# Sequence changes in a minibinder against a DUF4258 domain-containing protein

The target is a DUF4258 domain-containing protein from Nitrososphaerota incertae sedis.

Target sequence: MPVRKIRIILTNHCKARAVERYVTTQDISKIISNPVQTIYDEERQNYKSFGKAEKPPYPEQPYLVAIHNKINTSVRVITVMWTDKGGLKIIGFNKI

Starting binder sequence: MKFKIKKIKTEKDVKEVAQEVVSYLIKKKGMSDHDDILNEVVNYFEKNYGLKLSEKHKPRVKEIINLFLLDKKEIKLQ

A model of the two together, with the target as the first chain:
Amino acid sequence: MPVRKIRIILTNHCKARAVERYVTTQDISKIISNPVQTIYDEERQNYKSFGKAEKPPYPEQPYLVAIHNKINTSVRVITVMWTDKGGLKIIGFNKI
Amino acid sequence: MKFKIKKIKTEKDVKEVAQEVVSYLIKKKGMSDHDDILNEVVNYFEKNYGLKLSEKHKPRVKEIINLFLLDKKEIKLQ
């Protein structure tokens, strides 16, 4: 069975937010490749995915959320943010 | 290559300059080796600001480089 691969493309906005918010490439790769949940935002026409960090920089907000699109075998990540369970519910996630 | 920041006063200034230098080295100069890029960033700060990057700053610069190089590789799905 061949190994399935994806390319993760970060927008300049996402890179700036990741630097500002102490989000690593490992954090991003994990939630894009194996999210706990992905939902579609009809209003913004994009996807939202989340996962729990192993070493969150802000312990009270251990969940990473990525806003992203999908282009063929690529995923374009627009922004990333840390949050808690309350924030996940507000965003619309329910597999918390 | 000239950036808007003339003096480095804060940690935010270091991050902003590092982001711009890394972006330039990768996008305009076509660099792709992490260690080479890091060395160029270190040299840039010393040459243009007289600032020797400390061990405190290097991990942050390394992660900035990682972020800008991410799209150069494919990630295996589990």

All structures and all effects of sequence changes described here are computational predictions, not measurements.

Trial 1. Arg60Lys and Ile64Val shorten two side chains in the binder's third helix. In the baseline, the best design so far, Arg60 hydrogen-bonds to the backbone of target Val19 and rests against target Tyr22, while Ile64 also touches Val19. The pair appears detrimental to predicted binding and is dropped. The variant has no reliable placement on the target. Lysine offers fewer hydrogen-bonding options than arginine and valine less reach than isoleucine, so either could loosen this patch.

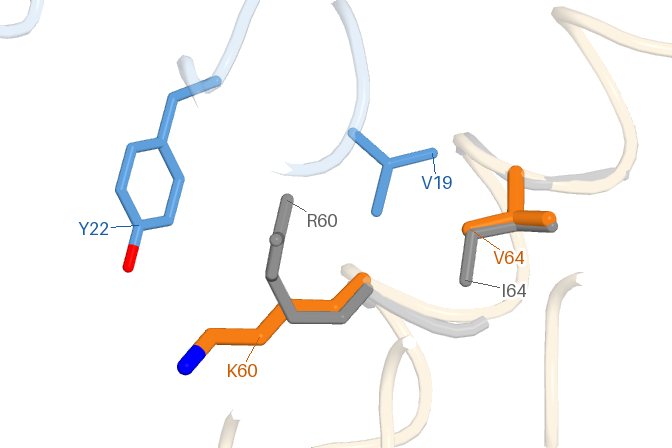
Arg60Lys and Ile64Val near target Val19 and Tyr22, with old side chains in gray, new ones in orange and target residues in blue. The close-ups each come from a single predicted structure, whose polar contacts are dashed; the text counts only contacts that most of the models share.

Trial 2. Glu63Ser replaces a third-helix glutamate that lies against target Thr24 and hydrogen-bonds to the backbone of target Thr25. The binder bearing Glu63Ser is predicted to engage the target less tightly than the baseline does, so glutamate stays. The docking is too uncertain to assign new contacts. Serine can form hydrogen bonds, but is probably too short to reach the same backbone.

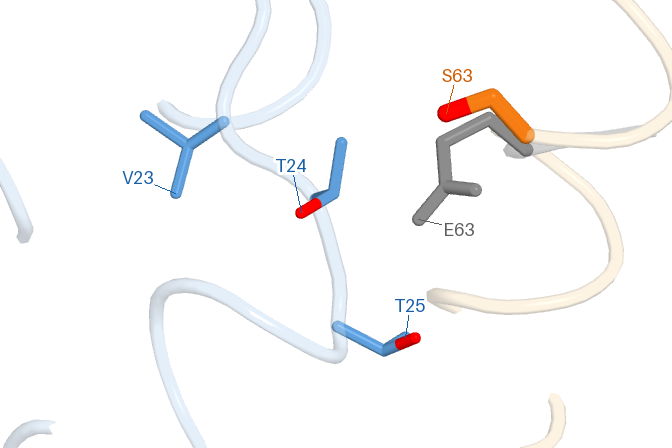
Glu63Ser beside target Val23, Thr24 and Thr25.

Trial 3. Leu67Gly removes a third-helix side chain that nestles among target Leu10, Ala18 and Thr25. Relative to the baseline, the change seems to strongly disfavor complex formation in the model, and it is discarded. No dependable bound arrangement emerges. Glycine likely leaves a largely nonpolar hollow unfilled, and its flexibility may also weaken the helix.

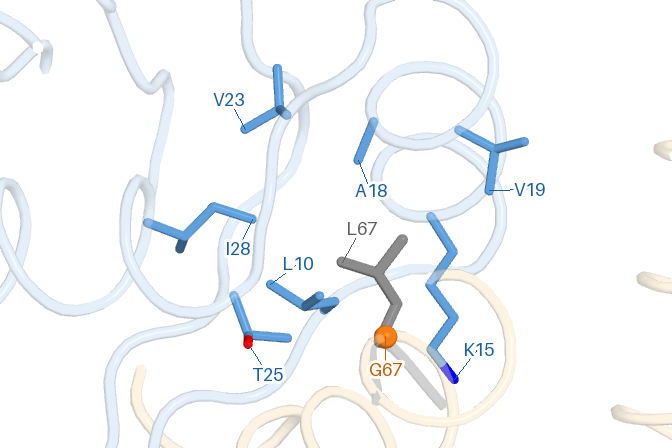
Leu67Gly, overlaid on the earlier design's pose, among target residues including Leu10, Ala18 and Thr25.

Trial 4. Glu63Leu and Asp71Asn remove two negative charges from the third helix. Glu63 meets target Thr24 and Thr25, while Asp71 makes a hydrogen bond involving backbone with target Arg7 and touches target Ile9. Under these changes, predicted affinity goes down sharply, and neither is kept. The model cannot position the variant with confidence. Leucine's side chain cannot hydrogen-bond, and asparagine may suit the neighborhood of an arginine less well than aspartate, but their shares of the loss are unknown.

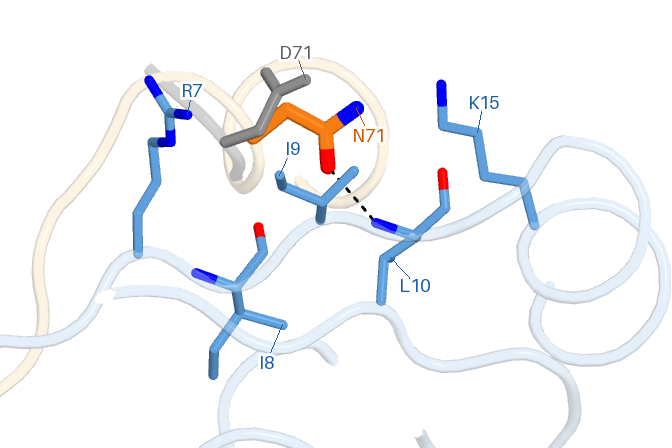
Asp71Asn near target Arg7, Ile8, Ile9, Leu10 and Lys15.

Trial 5. Phe68Met exchanges a third-helix aromatic ring, which leans on target Lys15, for a flexible chain. The model indicates impaired binding, so phenylalanine remains. The variant's contacts cannot be read with confidence. A flat ring may cover the hydrocarbon stem of a lysine better than methionine does, even though both are hydrophobic.

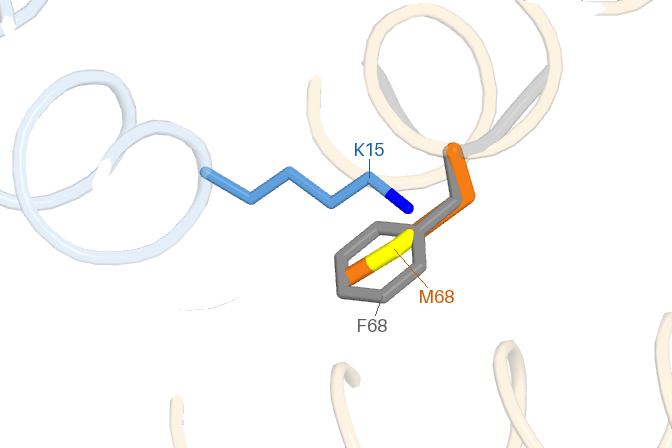
Phe68Met next to target Lys15.

Trial 6. Glu63Met puts an uncharged residue of similar length in place of the glutamate that meets target Thr24 and the backbone of Thr25. The change appears detrimental to predicted binding and is set aside. Again, no trustworthy complex results. Together with the serine and leucine variants, this suggests that position 63 needs both reach and a good hydrogen-bond acceptor.

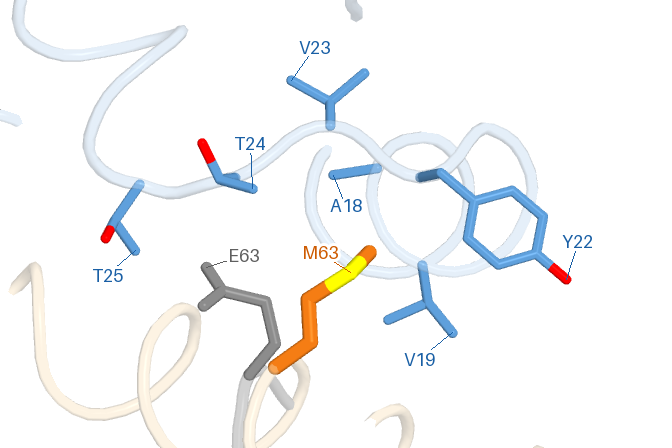
Glu63Met near target residues including Tyr22, Thr24 and Thr25.

Trial 7. Lys73Pro alters the loop after the third helix, where the lysine only grazes target Ile6 and Arg7. The binder bearing Lys73Pro is expected to engage the target far less tightly than the baseline does, so it goes no further. Its position on the target is unresolved, and such faint original contacts do not explain the loss. Proline restricts backbone angles and may misdirect the binder's tail, which runs along the target just beyond this point.

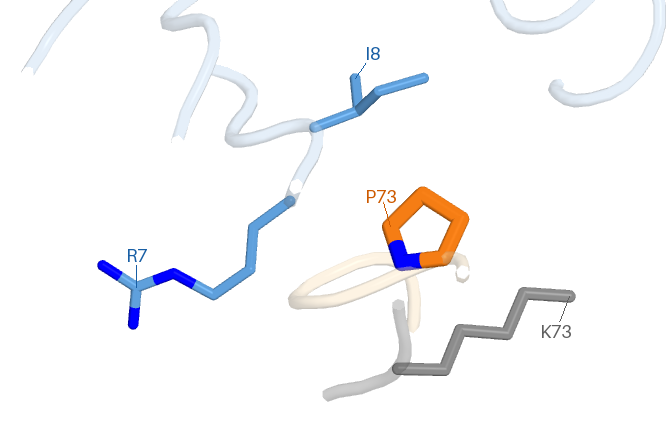
Lys73Pro beside target Arg7 and Ile8.

Trial 8. Asp71Gln lengthens and neutralizes the binder residue that hydrogen-bonds with target Arg7 and touches target Ile9. Relative to the baseline, it seems to strongly disfavor the modelled complex, and aspartate is retained. The prediction settles on no clear binding mode. Both amides tried here remove the negative charge, so a short acidic group may matter, although asparagine was tested only with another change.

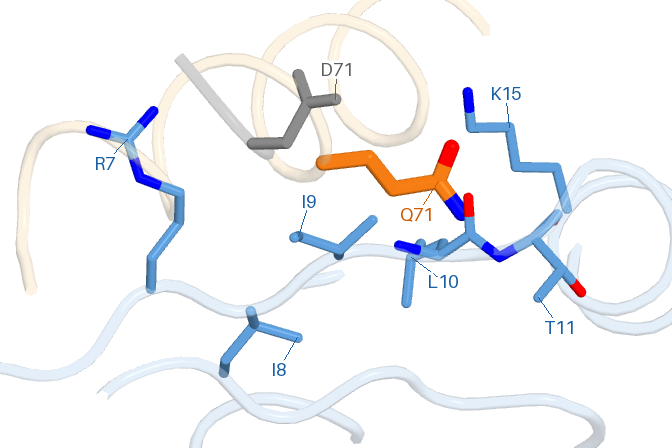
Asp71Gln, overlaid on the earlier design's pose, near target residues including Arg7, Ile9 and Lys15.

Trial 9. Lys15Phe and Ile75Thr change the binder's first helix and tail. Binder Lys15 contacts target Val19, while Ile75 pairs its backbone with target Ile6 and touches target Ile8. Under these changes, predicted affinity holds roughly steady, and the baseline stands. Phe15 only brushes Val19, and Thr75 keeps the contacts of isoleucine. Binder Arg60 gains a hydrogen bond to target Tyr22, but binder Lys76 loses contact with target Lys5 and binder Gln78 loses its hydrogen bond to target Asn34. Threonine is branched near the backbone like isoleucine, which may preserve the tail's extended shape.

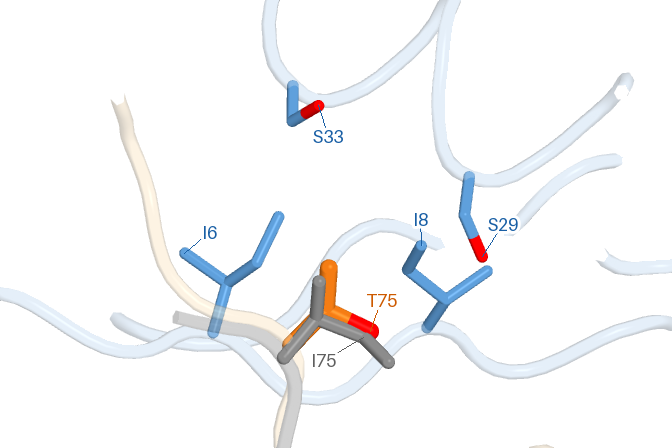
Ile75Thr near target Ile6, Ile8, Ser29 and Ser33.

Trial 10. Ile75Pro places a ring in the binder's tail where isoleucine forms a backbone hydrogen bond with target Ile6 and lies against target Ile8. The model reports greatly impaired binding, and the change is rejected. It finds no convincing way to seat the variant. Unlike threonine, proline lacks a backbone NH and fits poorly within paired strands, so it probably disrupts the pairing with the target.

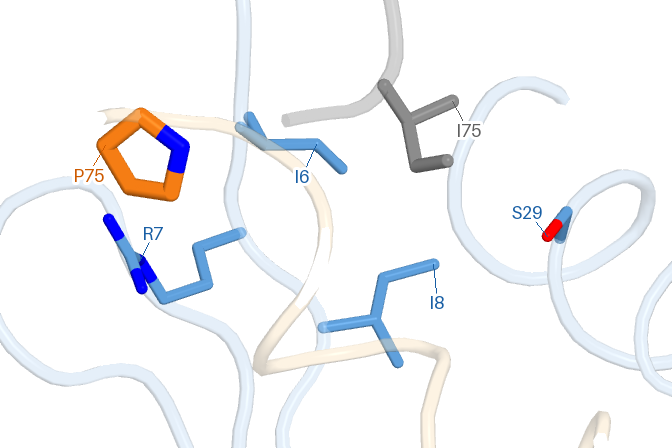
Ile75Pro, overlaid on the earlier design's pose, near target Ile6, Arg7, Ile8 and Ser29.

Trial 11. Gln19Phe puts an aromatic ring in the first helix, where glutamine touches only target Val19. The change appears highly beneficial to predicted binding, and this variant becomes the baseline. Phe19 spreads across target Lys15, Ala16 and Val19. Binder Asn66 also comes against target Thr25, while the contact from binder Lys76 to target Lys5 and the hydrogen bond from binder Gln78 to target Asn34 lapse. The ring likely buries a nonpolar stretch of target helix more fully than a polar amide can.

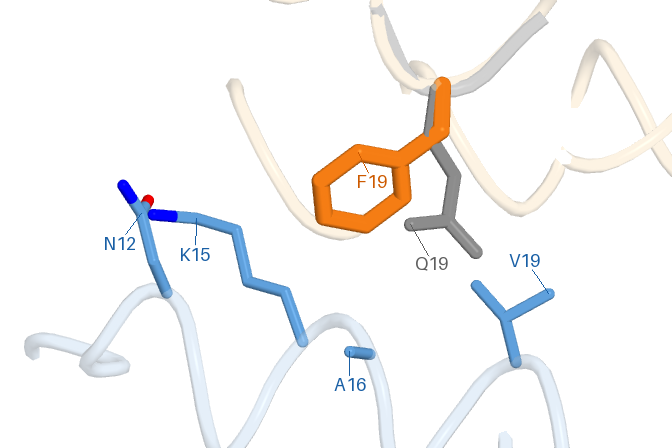
Gln19Phe beside target Asn12, Lys15, Ala16 and Val19.

Trial 12. Leu70Met and Ile75Val alter the third helix and the tail. Leu70 touches target Ile8, Leu10 and Thr25, and Ile75 meets target Ile6 and Ile8. The binder bearing both is predicted to engage the target more tightly than the baseline does, and takes its place. Met70 keeps leucine's contacts and extends to target Ile28 and Ser29. Val75 preserves the backbone pairing and the Ile8 contact, and binder Glu74 now touches target Ile6. Methionine's longer, unbranched chain plausibly fills the groove better, though neither change was tested alone.

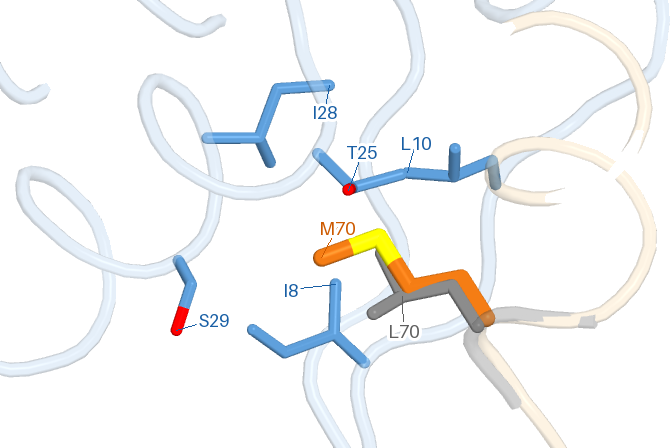
Leu70Met among target Ile8, Leu10, Thr25, Ile28 and Ser29.

Trial 13. Gln78Arg adds a positive charge at the binder's last residue, which in the baseline shares a backbone hydrogen bond with target Ser33 and touches target Asn34. Relative to the baseline, it seems to disfavor complex formation in the model, so glutamine stays. Arg78 keeps both interactions, but binder Glu74 loses touch with target Ile6. The local contacts do not explain the result, though the target's many basic residues may make extra positive charge unwelcome.

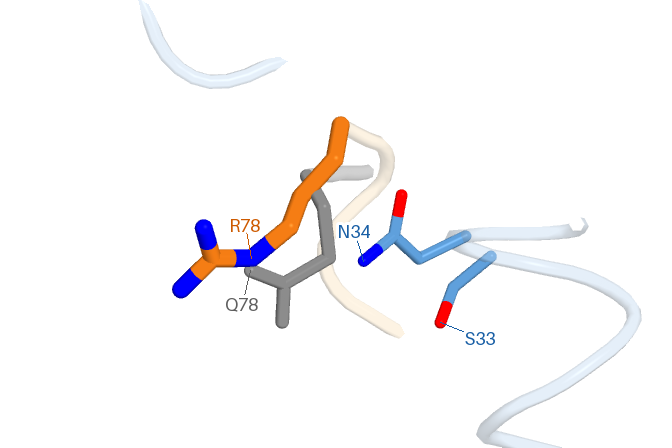
Gln78Arg beside target Ser33 and Asn34.

Trial 14. Lys9Glu and Lys27Glu reverse two binder charges. Lys9, in a loop, has no lasting contact with the target, while Lys27, in the first helix, hydrogen-bonds to target Asn12 and sits near the like-charged target Lys15. Under these changes, computed affinity is about the same, and the baseline is kept. Glu9 makes no lasting contact either, and Glu27 forms a salt bridge with target Lys15 in place of the bond to Asn12. One polar interaction may simply offset the other.

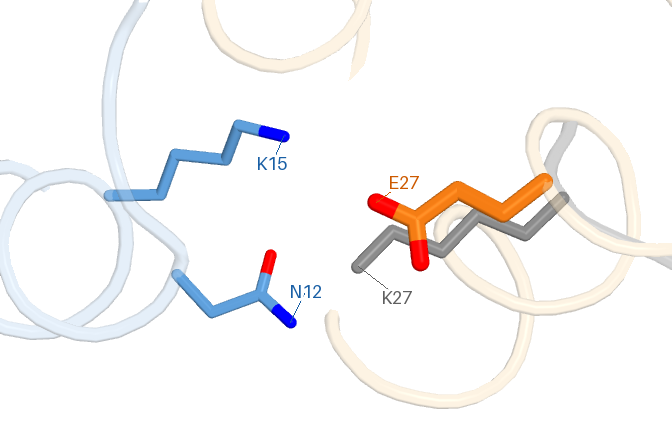
Lys27Glu near target Asn12 and Lys15.

Trial 15. Leu67Tyr enlarges the binder residue lodged among target Leu10, Ala18 and Thr25. The model points to impaired binding, and leucine is retained. Tyr67 keeps those neighbors, adds target Lys15 and Val19, and hydrogen-bonds to the backbone of target Ala18 and Val23. However, binder Phe19 loses target Ala16, and binder Glu74 loses target Ile6. The bulky ring may nudge the binder out of its best fit, so more contacts at one position need not help the whole interface.

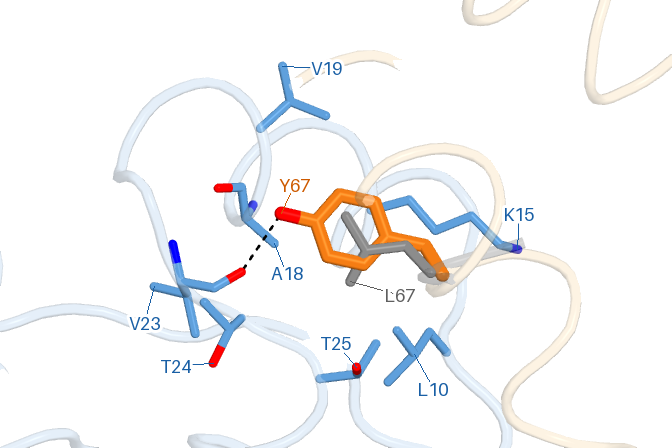
Leu67Tyr among target residues including Leu10, Ala18, Val19, Val23 and Thr25.

Trial 16. Lys27Leu and Val75Ala replace the binder lysine that bonds to target Asn12 and the valine that meets target Ile6 and Ile8. Together they appear highly detrimental to predicted binding, and both are dropped. Leu27 makes no persistent target contact, while Ala75 keeps the backbone pairing and still touches Ile8. Binder Asn66, Glu74 and Gln78 lose their contacts with target Thr25, Ile6 and Asn34, respectively. Losing a polar partner at 27 could be responsible, as could a looser tail, since alanine favors extended backbones less than valine does.

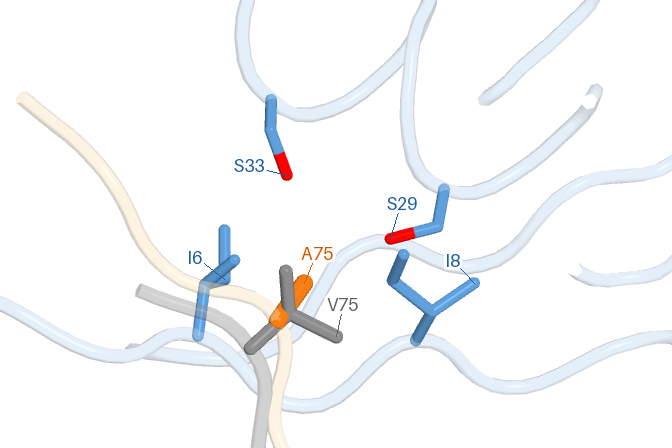
Val75Ala near target Ile6, Ile8, Ser29 and Ser33.

Trial 17. Thr10Ser trims a binder loop residue with no lasting target contact, and Lys27Glu again replaces the lysine near target Asn12 and Lys15. The binder bearing both is expected to engage the target about as tightly as the baseline does, so neither is adopted. Ser10 has no regular partner on the target, and Glu27 again forms a salt bridge with target Lys15. The repeat suggests that this bridge is worth about as much as the interaction it replaces.

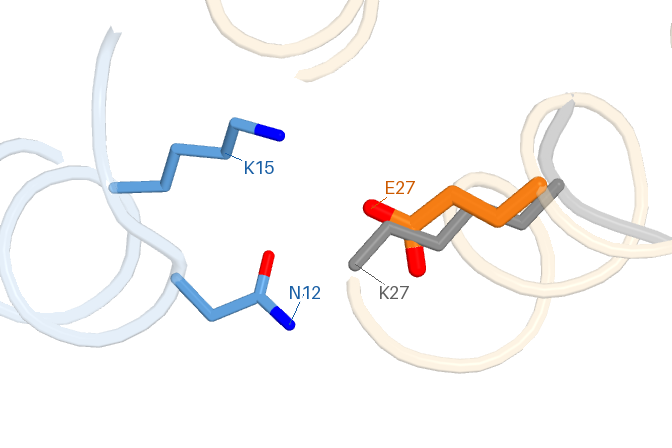
Lys27Glu with target Asn12 and Lys15.

Trial 18. Met70Ile and Glu74Ile introduce isoleucines into the third helix and the tail. Met70 spans target Ile8, Leu10, Thr25, Ile28 and Ser29, while Glu74 touches target Lys5 and Ile6 and forms a salt bridge with target Arg7. Relative to the baseline, the pair seems to strongly disfavor the predicted complex and is not kept. Ile70 falls short of Ile28 and Ser29, Ile74 retains only Lys5, and binder Asp71 loses its hydrogen bond with Arg7. Shallower filling of the groove and the lost hold on Arg7 may both contribute.

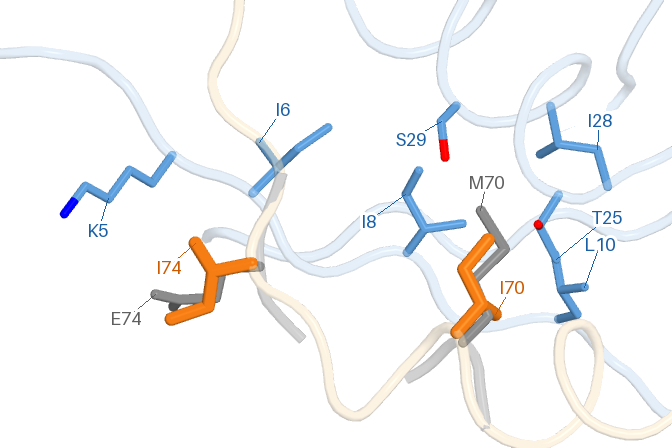
Met70Ile and Glu74Ile near target residues including Lys5, Ile6, Ile28 and Ser29.

The best design overall comes from trial 12 and carries Gln19Phe, Leu70Met and Ile75Val. Its interface is modelled with confidence, and its predicted binding is far better than that of the starting design.

Final binder sequence: MKFKIKKIKTEKDVKEVAFEVVSYLIKKKGMSDHDDILNEVVNYFEKNYGLKLSEKHKPRVKEIINLFLMDKKEVKLQ

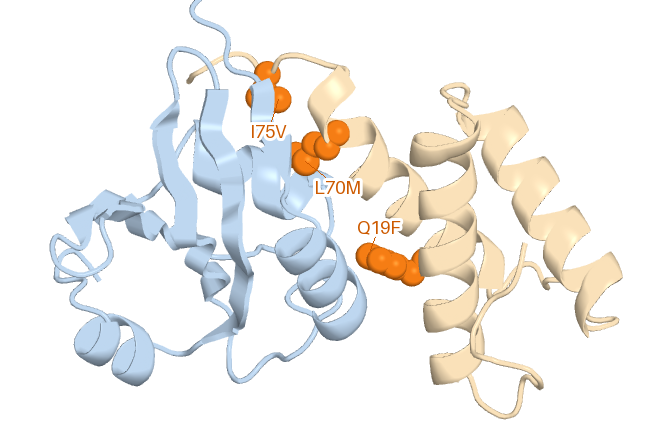
The final complex, with the target in pale blue, the binder in pale orange and side chains that differ from the start as orange spheres.

Against this target, the predictions favor well-fitted hydrophobic side chains at the center of the interface: aromatic rings at binder positions 19 and 68 over the target helix bearing Lys15 and Val19, leucine at 67, and a long, flexible methionine at 70 reaching toward target Ile28. Around these, they favor keeping the binder's Arg60 and Ile64 near target Val19, Glu63 at the backbone of target Thr25, and acidic residues at 71 and 74 near target Arg7.

The binder's tail is best left free to pair with the target's backbone, with a branched residue such as valine at 75. Position 27 appears to accept lysine or glutamate, though the evidence there, as at 60, 64, 70, 74 and 75, rests mostly on paired changes. The predictions argue against proline at 73 or 75, glycine or tyrosine at 67, arginine at 78, and giving up the acidic side chains at 63 and 71.